User: A proline sits within a helix of this target, a bacterial ferritin-like domain-containing protein, with lysines on either side of it. How does a 93-residue minibinder meet that surface?

The target sequence is: MEMESLKELYVDELKDLWSAETQITKALPKMIKAATSPKLKKAFNTHLKQTERHIKRLERICKELDESPRGKKCVGMEGLLKEGSELIKEKPEAEVLDAGLIAAAQHVEHYEMAGYGCVRTWARQLGEDGHADLLQETLDEEELTDKLLTDLAVSEINIEAENPEEDEDEKPASRSRAKKASKKSAKSSRSAADSEDQESDEAVGAGSSSSY

The starting binder is: GLDELIRLLRRYYGGDDEDDDDAIEDREDAIFFLAHMLMQSDSHRAIAARRLGIDLPEDTPEAKDEFFEAAMAALAQLSPDEMAAIVEEALAQ

Structure prediction before any mutation:
């Protein structure tokens, strides 16, 4: 049947989300293996369990609508996950890979937040308030995951990705040196001073171009 | 053998294409990915409980963590052929 109504669009997008969530369950173990940070591995493991619940909610909703959740492949999610897989194959330094895995995961989360926002709103419009509440629970979990990933990136992972050379030689020591970094930061300022005399006189075109 | 086990797991995780997906390379990887596969649905958890002799988890994060660790430990005691049989049953779902 062609999409002649909001109800049919809603059902079609539920199937799209089911496909997306199913694809995520297969991608997350690969991301967990690739990640180095124990906190990042834990975040991905927690999200894997949430993803199973998301799938169960979608299946329950589809069953109550007398619809199969199958029959569609979410091409958008496939593309996002392929970009994450390609990053892993490039084998960046461990800290850089962790930062990239967070970015890949956040693209996935934002794709899902958009999808769940739409189907939650459509369920409400169609008078399916119970289903809207279930979809809202999933949306809230996706939003929380996104915030947790941002916090981890800002507080730790992006900082370490900026200076991966320290991790290459003394990864355990680098992590234990976090508290002493303030005095080491003074030394890093001396290194920045050396860099500044080369790059600052060439500032020009890159600065202008980036605004475009 | 181990090669067949890895091939079956790569089929489930979509690693059979030409892209050099090397996420699953050795026995430790096979155990890790099989344990995750067995967590993914009620039917897969039931296979794990029956084949590995471990208790089905309650629906709590802690119980699921314990189930995963128990599955990992039990799988570590199996041959690759025994693990491949588990994968084949899960794929038949």
């Amino acid at each position: 049947m062609e999409m002649e109504s909001l109800k049919e669009l809603y059902v079609d997008e539920l199937k799209d989300l089911w496909s997306a969530e199913t694809q995520i369950t297969k991608a997350l173990p690969k991301m967990i293996k690739a990640a180095t940070s124990p906190k990042l591995k834990k975040a991905f493991n927690t999200h894997l369990k949430q993803t199973e619940r998301h799938i169960k909610r979608l299946e329950r909703i589809c069953k109550e609508l007398d619809e199969s959740p199958r029959g569609k492949k979410c091409v958008g999610m496939e593309g996002l996950l392929k970009e994450g897989s390609e990053l892993i194959k490039e084998k960046p330094e461990a800290e850089v890979l962790d930062a990239g895995l967070i970015a890949a995961a956040q693209h996935v989360e934002h794709y899902e937040m958009a999808g769940y926002g739409c189907v939650r709103t459509w369920a409400r419009q169609l008078g399916e308030d119970g289903h809207a509440d279930l979809l809202q629970e999933t949306l809230d979990e996706e939003e929380l995951t996104d915030k947790l990933l941002t916090d981890l990136a800002v507080s730790e992972i992006n900082i370490e990705a900026e200076n991966p050379e320290e991790d290459e030689d003394e990864k355990p020591a680098s992590r234990s040196r976090a508290k002493k970094a303030s005095k080491k930061s003074a030394k890093s300022s001396r290194s920045a001073a050396d860099s500044e005399d080369q790059e600052s006189d060439e500032a020009v075109g890159a600065g202008s171009s980036s605004s475009y | 053998g181990l090669d067949e086990l890895i091939r079956l797991l790569r089929r489930y995780y979509g690693g059979d294409d030409e892209d050099d997906d090397d996420a699953i390379e050795d026995r430790e990887d096979a155990i890790f990915f099989l344990a995750h596969m067995l967590m993914q649905s009620d039917s897969h958890r039931a296979i794990a409980a029956r084949r590995l002799g471990i208790d089905l988890p309650e629906d709590t994060p802690e119980a699921k963590d314990e189930f995963f660790e128990a599955a990992m430990a039990a799988l570590a005691q199996l041959s690759p052929d025994e693990m491949a049989a588990i994968v084949e049953e899960a794929l038949a779902q």

Reply: All structures and binding effects here are computed predictions, with no laboratory measurement behind them. The proline is the target's P29, and the binder's Y13, F32, F33 and H36 gather around it. The binder's D19, D29, D42 and D65 form salt bridges with the target's K89, K33, K56 and K49, respectively. This design is the current lead, and each round makes substitutions in whichever binder leads at the time.

User: Does F32L/Q40F/K64G favour binding or disfavour it?

Reply: It is predicted to disfavour it. In helix 2, F32 lies against the target's P29, I32 and K33, whereas the smaller leucine reaches only K33. Glycine at 64, in helix 4, gives up a salt bridge to target E52. F40 settles against target T25, apparently too little compensation.

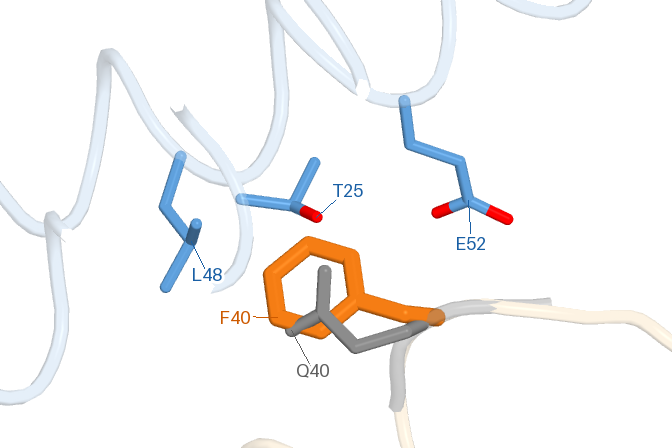
Q40F beside target T25, L48 and E52, with the old side chain gray, the new one orange and target residues blue. These views use one predicted model apiece and draw its polar contacts as dashes; a bond that most other predictions lack is treated as absent in the text.

User: Does F32Y/F33W/S41A hurt binding?

Reply: Yes, badly, by prediction: the binder cannot be placed reliably. F33, in helix 2, normally rests on the target's P29, K30 and K33, while loop residue S41 only grazes target E52. Enlarging both neighbouring rings may crowd the interface, but no dependable structure shows that.

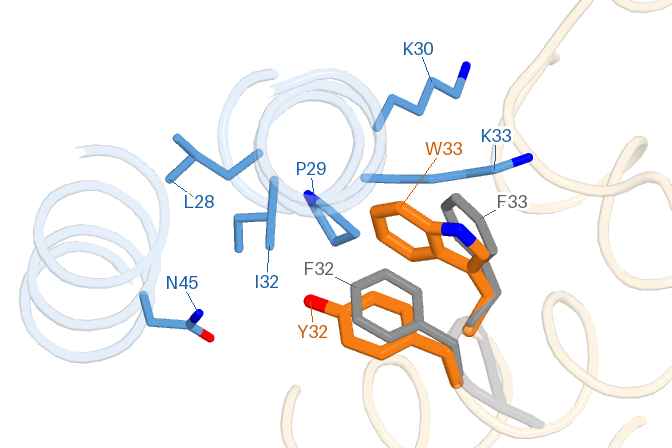
F33W and F32Y laid onto the earlier design's pose, near target P29, K30, I32 and K33.

User: Does the F33L/M39K variant hold the target more tightly?

Reply: Seemingly not; its predicted grip is far looser, with no trustworthy pose. Leucine stays hydrophobic but lacks the flat face F33 offers to proline and the lysines' carbon chains. M39, also in helix 2, only brushes target E52, and a lysine's effect there cannot be separated out.

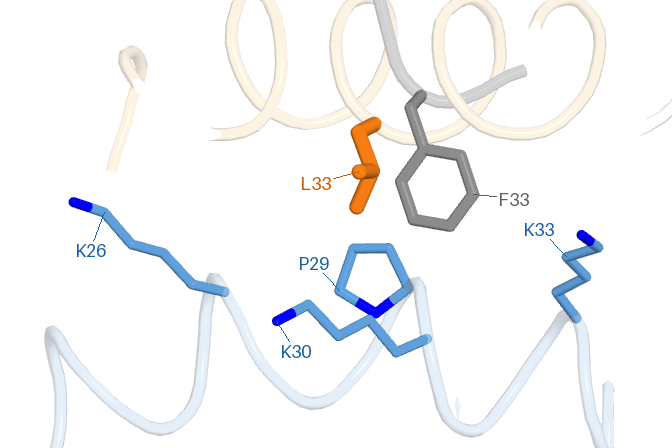
F33L laid onto the earlier design's pose, near target K26, P29, K30 and K33.

User: Is Y13Q/D29E/D65Y favourable or unfavourable?

Reply: Strongly unfavourable in the prediction, which finds no reliable arrangement. It removes the helix 1 ring that covers target K26, P29 and K30, lengthens the acid paired with target K33, and neutralises the one paired with target K49. Any of these could matter.

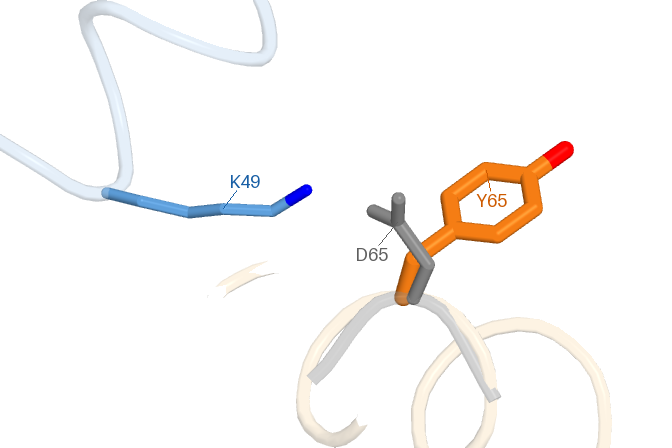
D65Y laid onto the earlier design's pose, near target K49.

User: Does D21S/I24L/P61A harm binding?

Reply: Yes, it is predicted to. Loop positions 21 and 24 have no steady target contact before or after, and position 61 in helix 4 just skims target K49 either way. The binder's A23 loses its backbone hydrogen bond to target K33, so an indirect effect on the loop is possible.

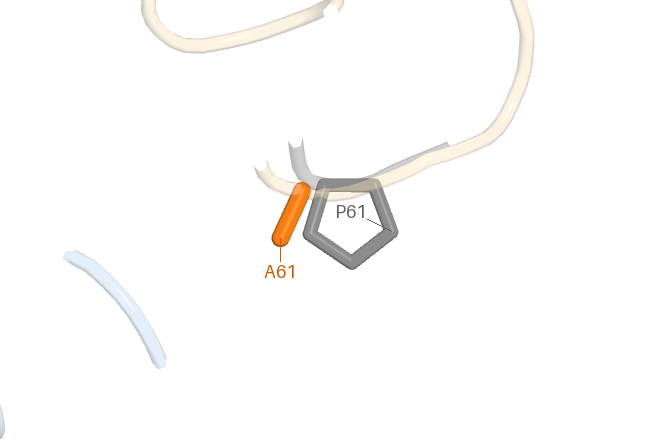
P61A, with no target residue close enough to be drawn.

User: Does D19E/Q40N/D65L give a tighter hold?

Reply: Seemingly not; the modelled grip loosens. In the loop, E19 keeps the salt bridge to target K89 but loses D19's backbone hydrogen bond. N40, like Q40, is marginal. Leucine at 65 cannot pair with the charge of target K49, which plausibly costs something.

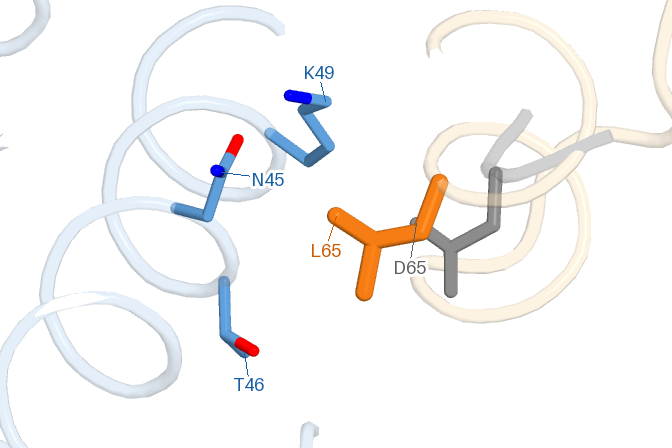
D65L near target N45, T46 and K49.

User: Does D20N/I24Y favour binding or disfavour it?

Reply: The prediction disfavours it. D20's faint contact with target K89 disappears, position 24 still has no steady partner, and the binder's Y13 loses its backbone hydrogen bond to target K30. Removing negative charge near lysines may contribute, though the contacts explain little. The starting design remains the current lead.

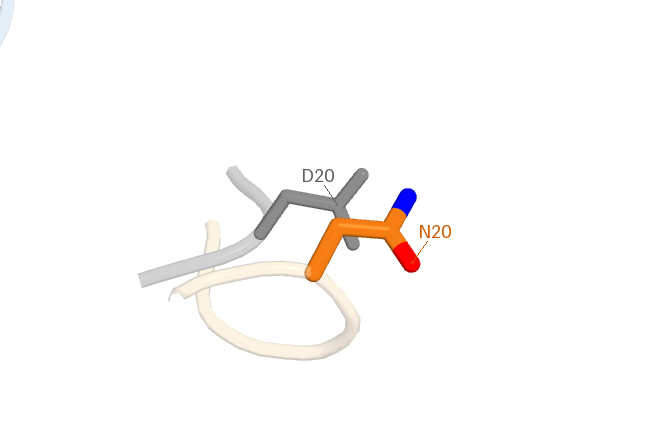
D20N, with no target residue close enough to be drawn.

User: Does H36F/D55P hurt binding?

Reply: No, it is predicted to help, and both substitutions enter the current lead. In helix 2, H36 touches only the target's P29, while phenylalanine also reaches I32 and L48, a nonpolar patch suited to a hydrophobic ring. The binder's F32 comes off P29. Loop position 55 has no steady target contact either way, so F36 is the likelier cause, though it is not tested alone.

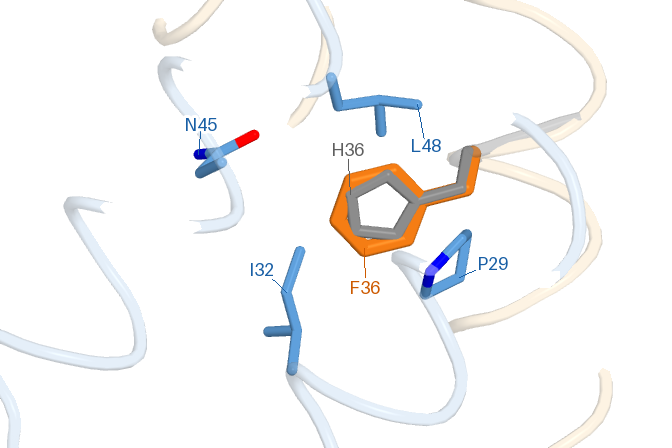
H36F among target P29, I32, N45 and L48.

User: Does the D21Y/F33D/Q40S variant hold on more tightly?

Reply: Seemingly not; the computed hold is much weaker, and the binder adopts a different pose. D33 pairs with target R70, Y21 lies against target R70 and G71, and S40 grazes target D66. Although F33 sits among lysines, an acid in its place does not stay with them, suggesting that this spot needs nonpolar surface.

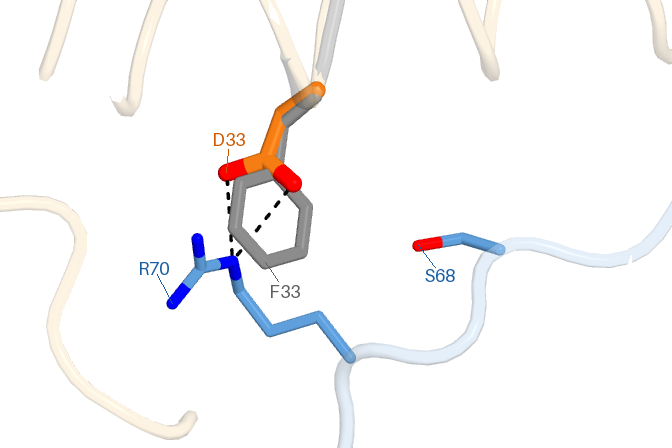
F33D near target S68 and R70, with the old binder laid onto the new pose.

User: Does Y12W/F33Y work for binding or against it?

Reply: Heavily against it, as predicted, and the pose is uncertain. Y12, in helix 1, leans on target K26 with a backbone hydrogen bond. Tryptophan enlarges that ring, while tyrosine adds a hydroxyl to the one facing target P29, K30 and K33. This round cannot tell their effects apart.

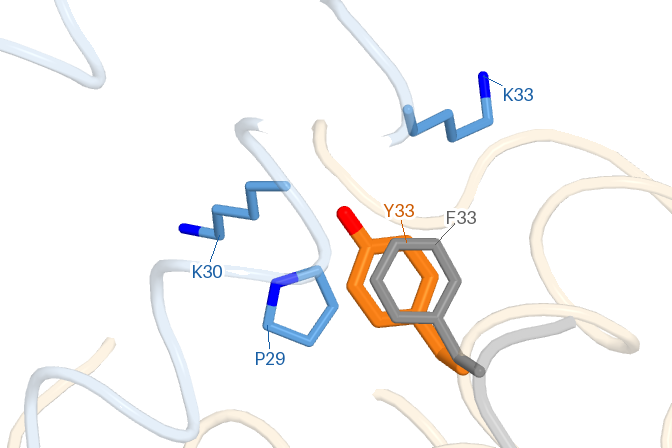
F33Y near target P29, K30 and K33.

User: Does Y13F/F36H hurt binding?

Reply: Yes, severely in the model. The pose shifts: position 13 loses target K26, P29 and K30, and H36 trades the nonpolar patch for target L148. The binder's F32 and F33 both leave target K33. Since the starting design occupies the original site with H36, losing Y13's hydroxyl may contribute too.

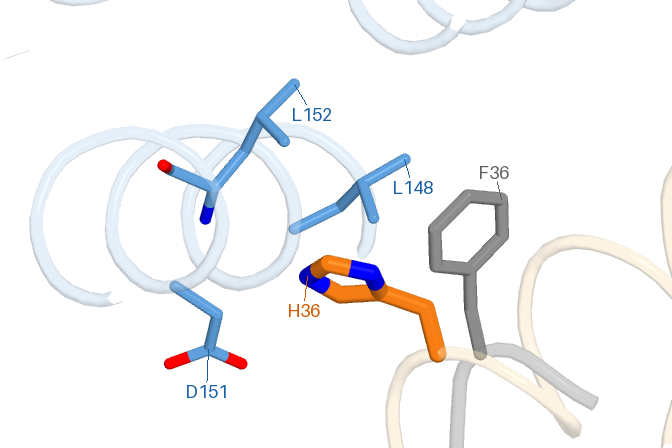
F36H near target L148, D151 and L152, with the old binder laid onto the new pose.

User: Is the grip any tighter with D16E/Q40T/D65H?

Reply: Seemingly not; it is predicted to be far weaker, with no credible placement. In the current lead, loop residue D16 pairs with target K73, and D65 with target K49. Glutamate changes the reach of the first, histidine removes the charge of the second, and threonine puts a branched side chain into helix 2. Which matters most is unclear.

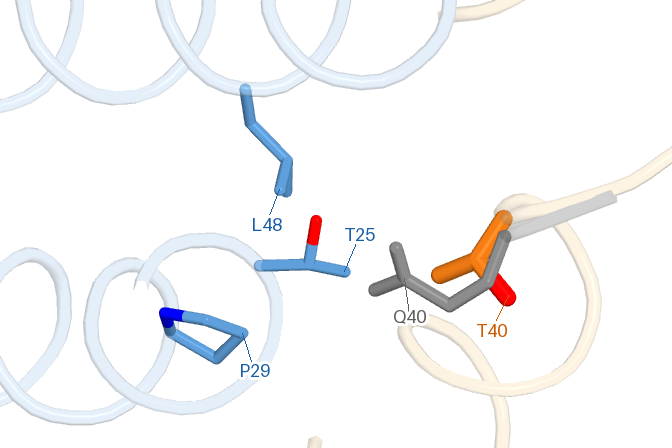
Q40T laid onto the earlier design's pose, near target T25, P29 and L48.

User: Does D16E/F33E/M39R favour binding or disfavour it?

Reply: It strongly disfavours predicted binding, and no pose is dependable. Glutamate replaces the ring over target P29 with a charge, as aspartate did earlier, making it a natural suspect. That leaves little to learn about the longer acid at 16 or arginine near target E52.

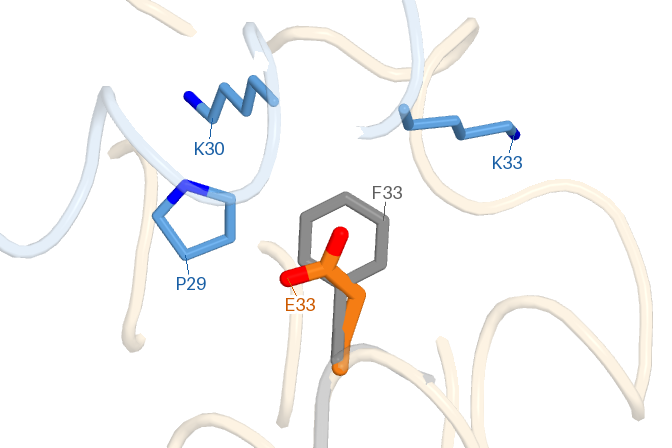
F33E laid onto the earlier design's pose, near target P29, K30 and K33.

User: Does D29S/F36I/R45Y damage binding?

Reply: Yes, the predicted damage is large. Serine in helix 2 forfeits D29's salt bridge to target K33, and tyrosine in helix 3 forfeits R45's to target E52. I36 keeps target P29 and L48 but misses I32. As the pose shifts, the binder's F32 regains P29, but both it and A23 let go of K33. These losses probably add up.

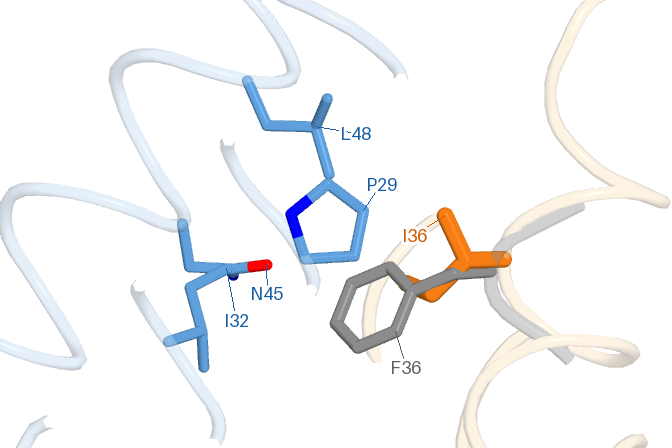
F36I among target P29, I32, N45 and L48.

User: Does the Y12W/M39R/P61D variant hold on more tightly?

Reply: Seemingly yes; predicted binding improves, and all three substitutions join the current lead. Where M39 hardly engages, arginine bridges to target E52, hydrogen-bonds to N45 and lies along K49. D61 also meets target K49 and pairs with R53. W12 keeps tyrosine's contacts with target K26.

The pose shifts, so the binder's D21 gains target K30, R45 loses its bridge to target E52, and D42 escapes that same acid's like charge. Better charge matching is a plausible explanation, though no substitution is isolated. With W12 and R39 tolerated here, the earlier losses involving them point more towards position 33.

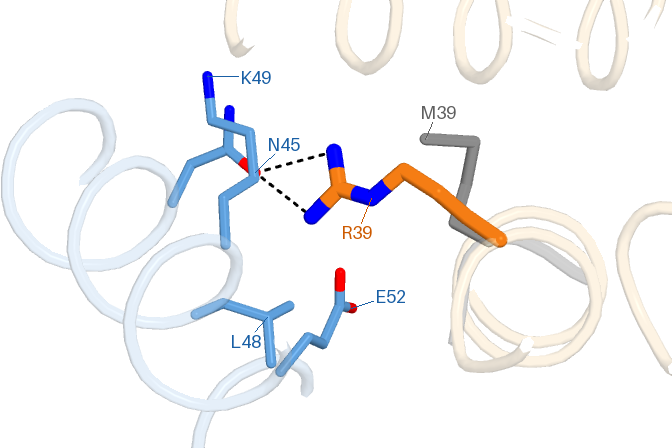
M39R beside target N45, L48, K49 and E52.

User: Does F32Y/R39K/Q40H favour binding or disfavour it?

Reply: It is computed to disfavour it greatly. Lysine keeps R39's charge but none of its steady contacts, perhaps for want of arginine's reach and multiple hydrogen-bond donors. Y32 leaves target I32 for P29 and K33, hydrogen-bonding to P29's backbone, and H40 bonds to target E52. Despite those additions, the shifted pose takes F36 off target I32 and breaks the backbone hydrogen bonds of the binder's W12 and A23.

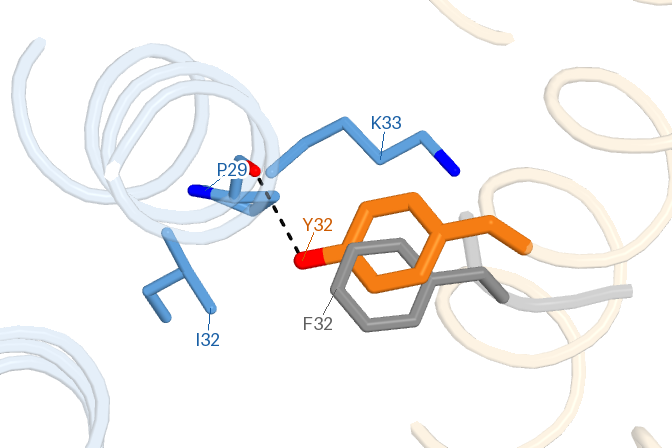
F32Y near target P29, I32 and K33.

User: Does F33Y/D61N hurt binding?

Reply: Yes, greatly, according to the prediction. Y33 keeps target K30 and K33 but loses P29, and neutral N61 stays against target K49 without bridging to R53. The binder shifts, taking W12 off target K26 and Y13 off P29. New contacts, including a bridge from its D22 to target K89, apparently cannot compensate.

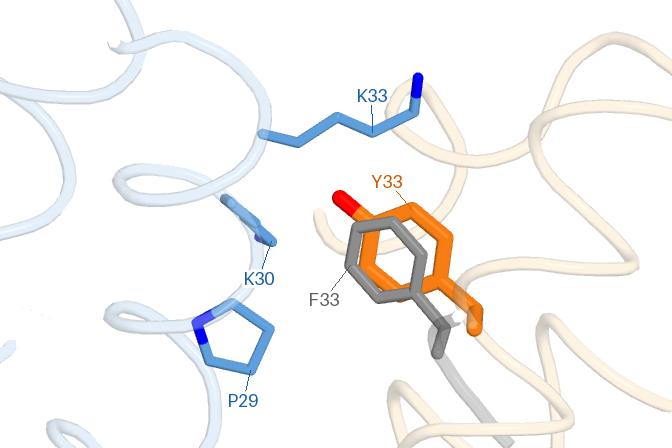
F33Y near target P29, K30 and K33.

User: Does F32Y/F33G/R45I tighten the hold?

Reply: Seemingly not; the modelled hold is far poorer, and the binder has no reliable position. Glycine removes the ring over target P29 and may destabilise helix 2, while Y32 adds polarity beside target I32. Any relief from removing R45's charge near target K56 is not enough to show.

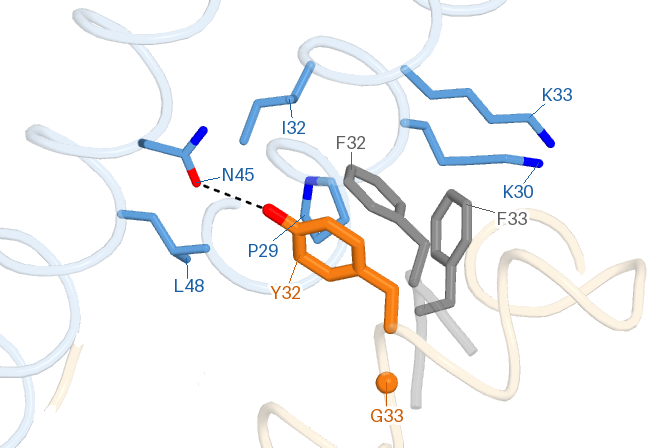
F32Y and F33G laid onto the earlier design's pose, near target P29, K30, I32 and K33.

User: Which design comes out best overall?

Reply: The one carrying Y12W/H36F/M39R/D55P/P61D. It is predicted to bind far better than the start, with a confidently modelled interface.

Its sequence is: GLDELIRLLRRWYGGDDEDDDDAIEDREDAIFFLAFMLRQSDSHRAIAARRLGIPLPEDTDEAKDEFFEAAMAALAQLSPDEMAAIVEEALAQ

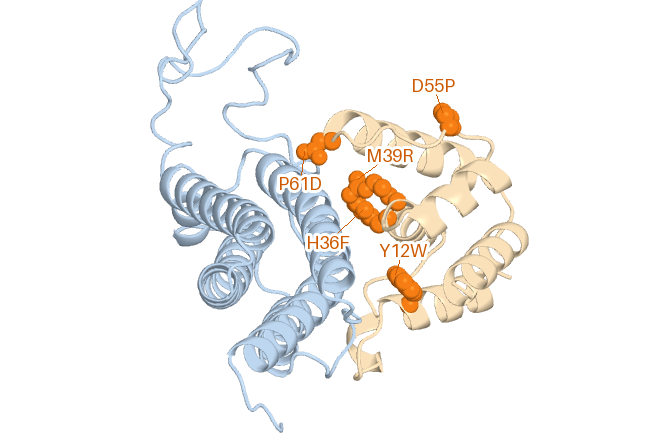
The whole final complex, with the target pale blue, the binder pale orange and side chains that differ from the start as orange spheres.

User: What does this target want from a binder?

Reply: The predictions favour an aromatic centre ringed by matched charges. The binder's F33 and Y13 cover target P29 and K30, F36 spans target P29, I32 and L48, and F32 adds to the cover on I32. Position 12 accepts tyrosine or tryptophan against target K26.

Around them, the binder's acids meet the target's bases: D16 with K73, D20 with K89, D21 with K30, D29 with K33, D42 with K56, D61 with R53 and D65 with K49. The acidic target E52 takes the binder's R39 and K64.

The predictions argue against replacing F33, since every variant that does so fares far worse, even with tyrosine. They also discourage tyrosine at 32, lysine at 39, replacing Y13 or F36, and neutralising the paired acids. Because substitutions always come in groups, each of these preferences is an inference.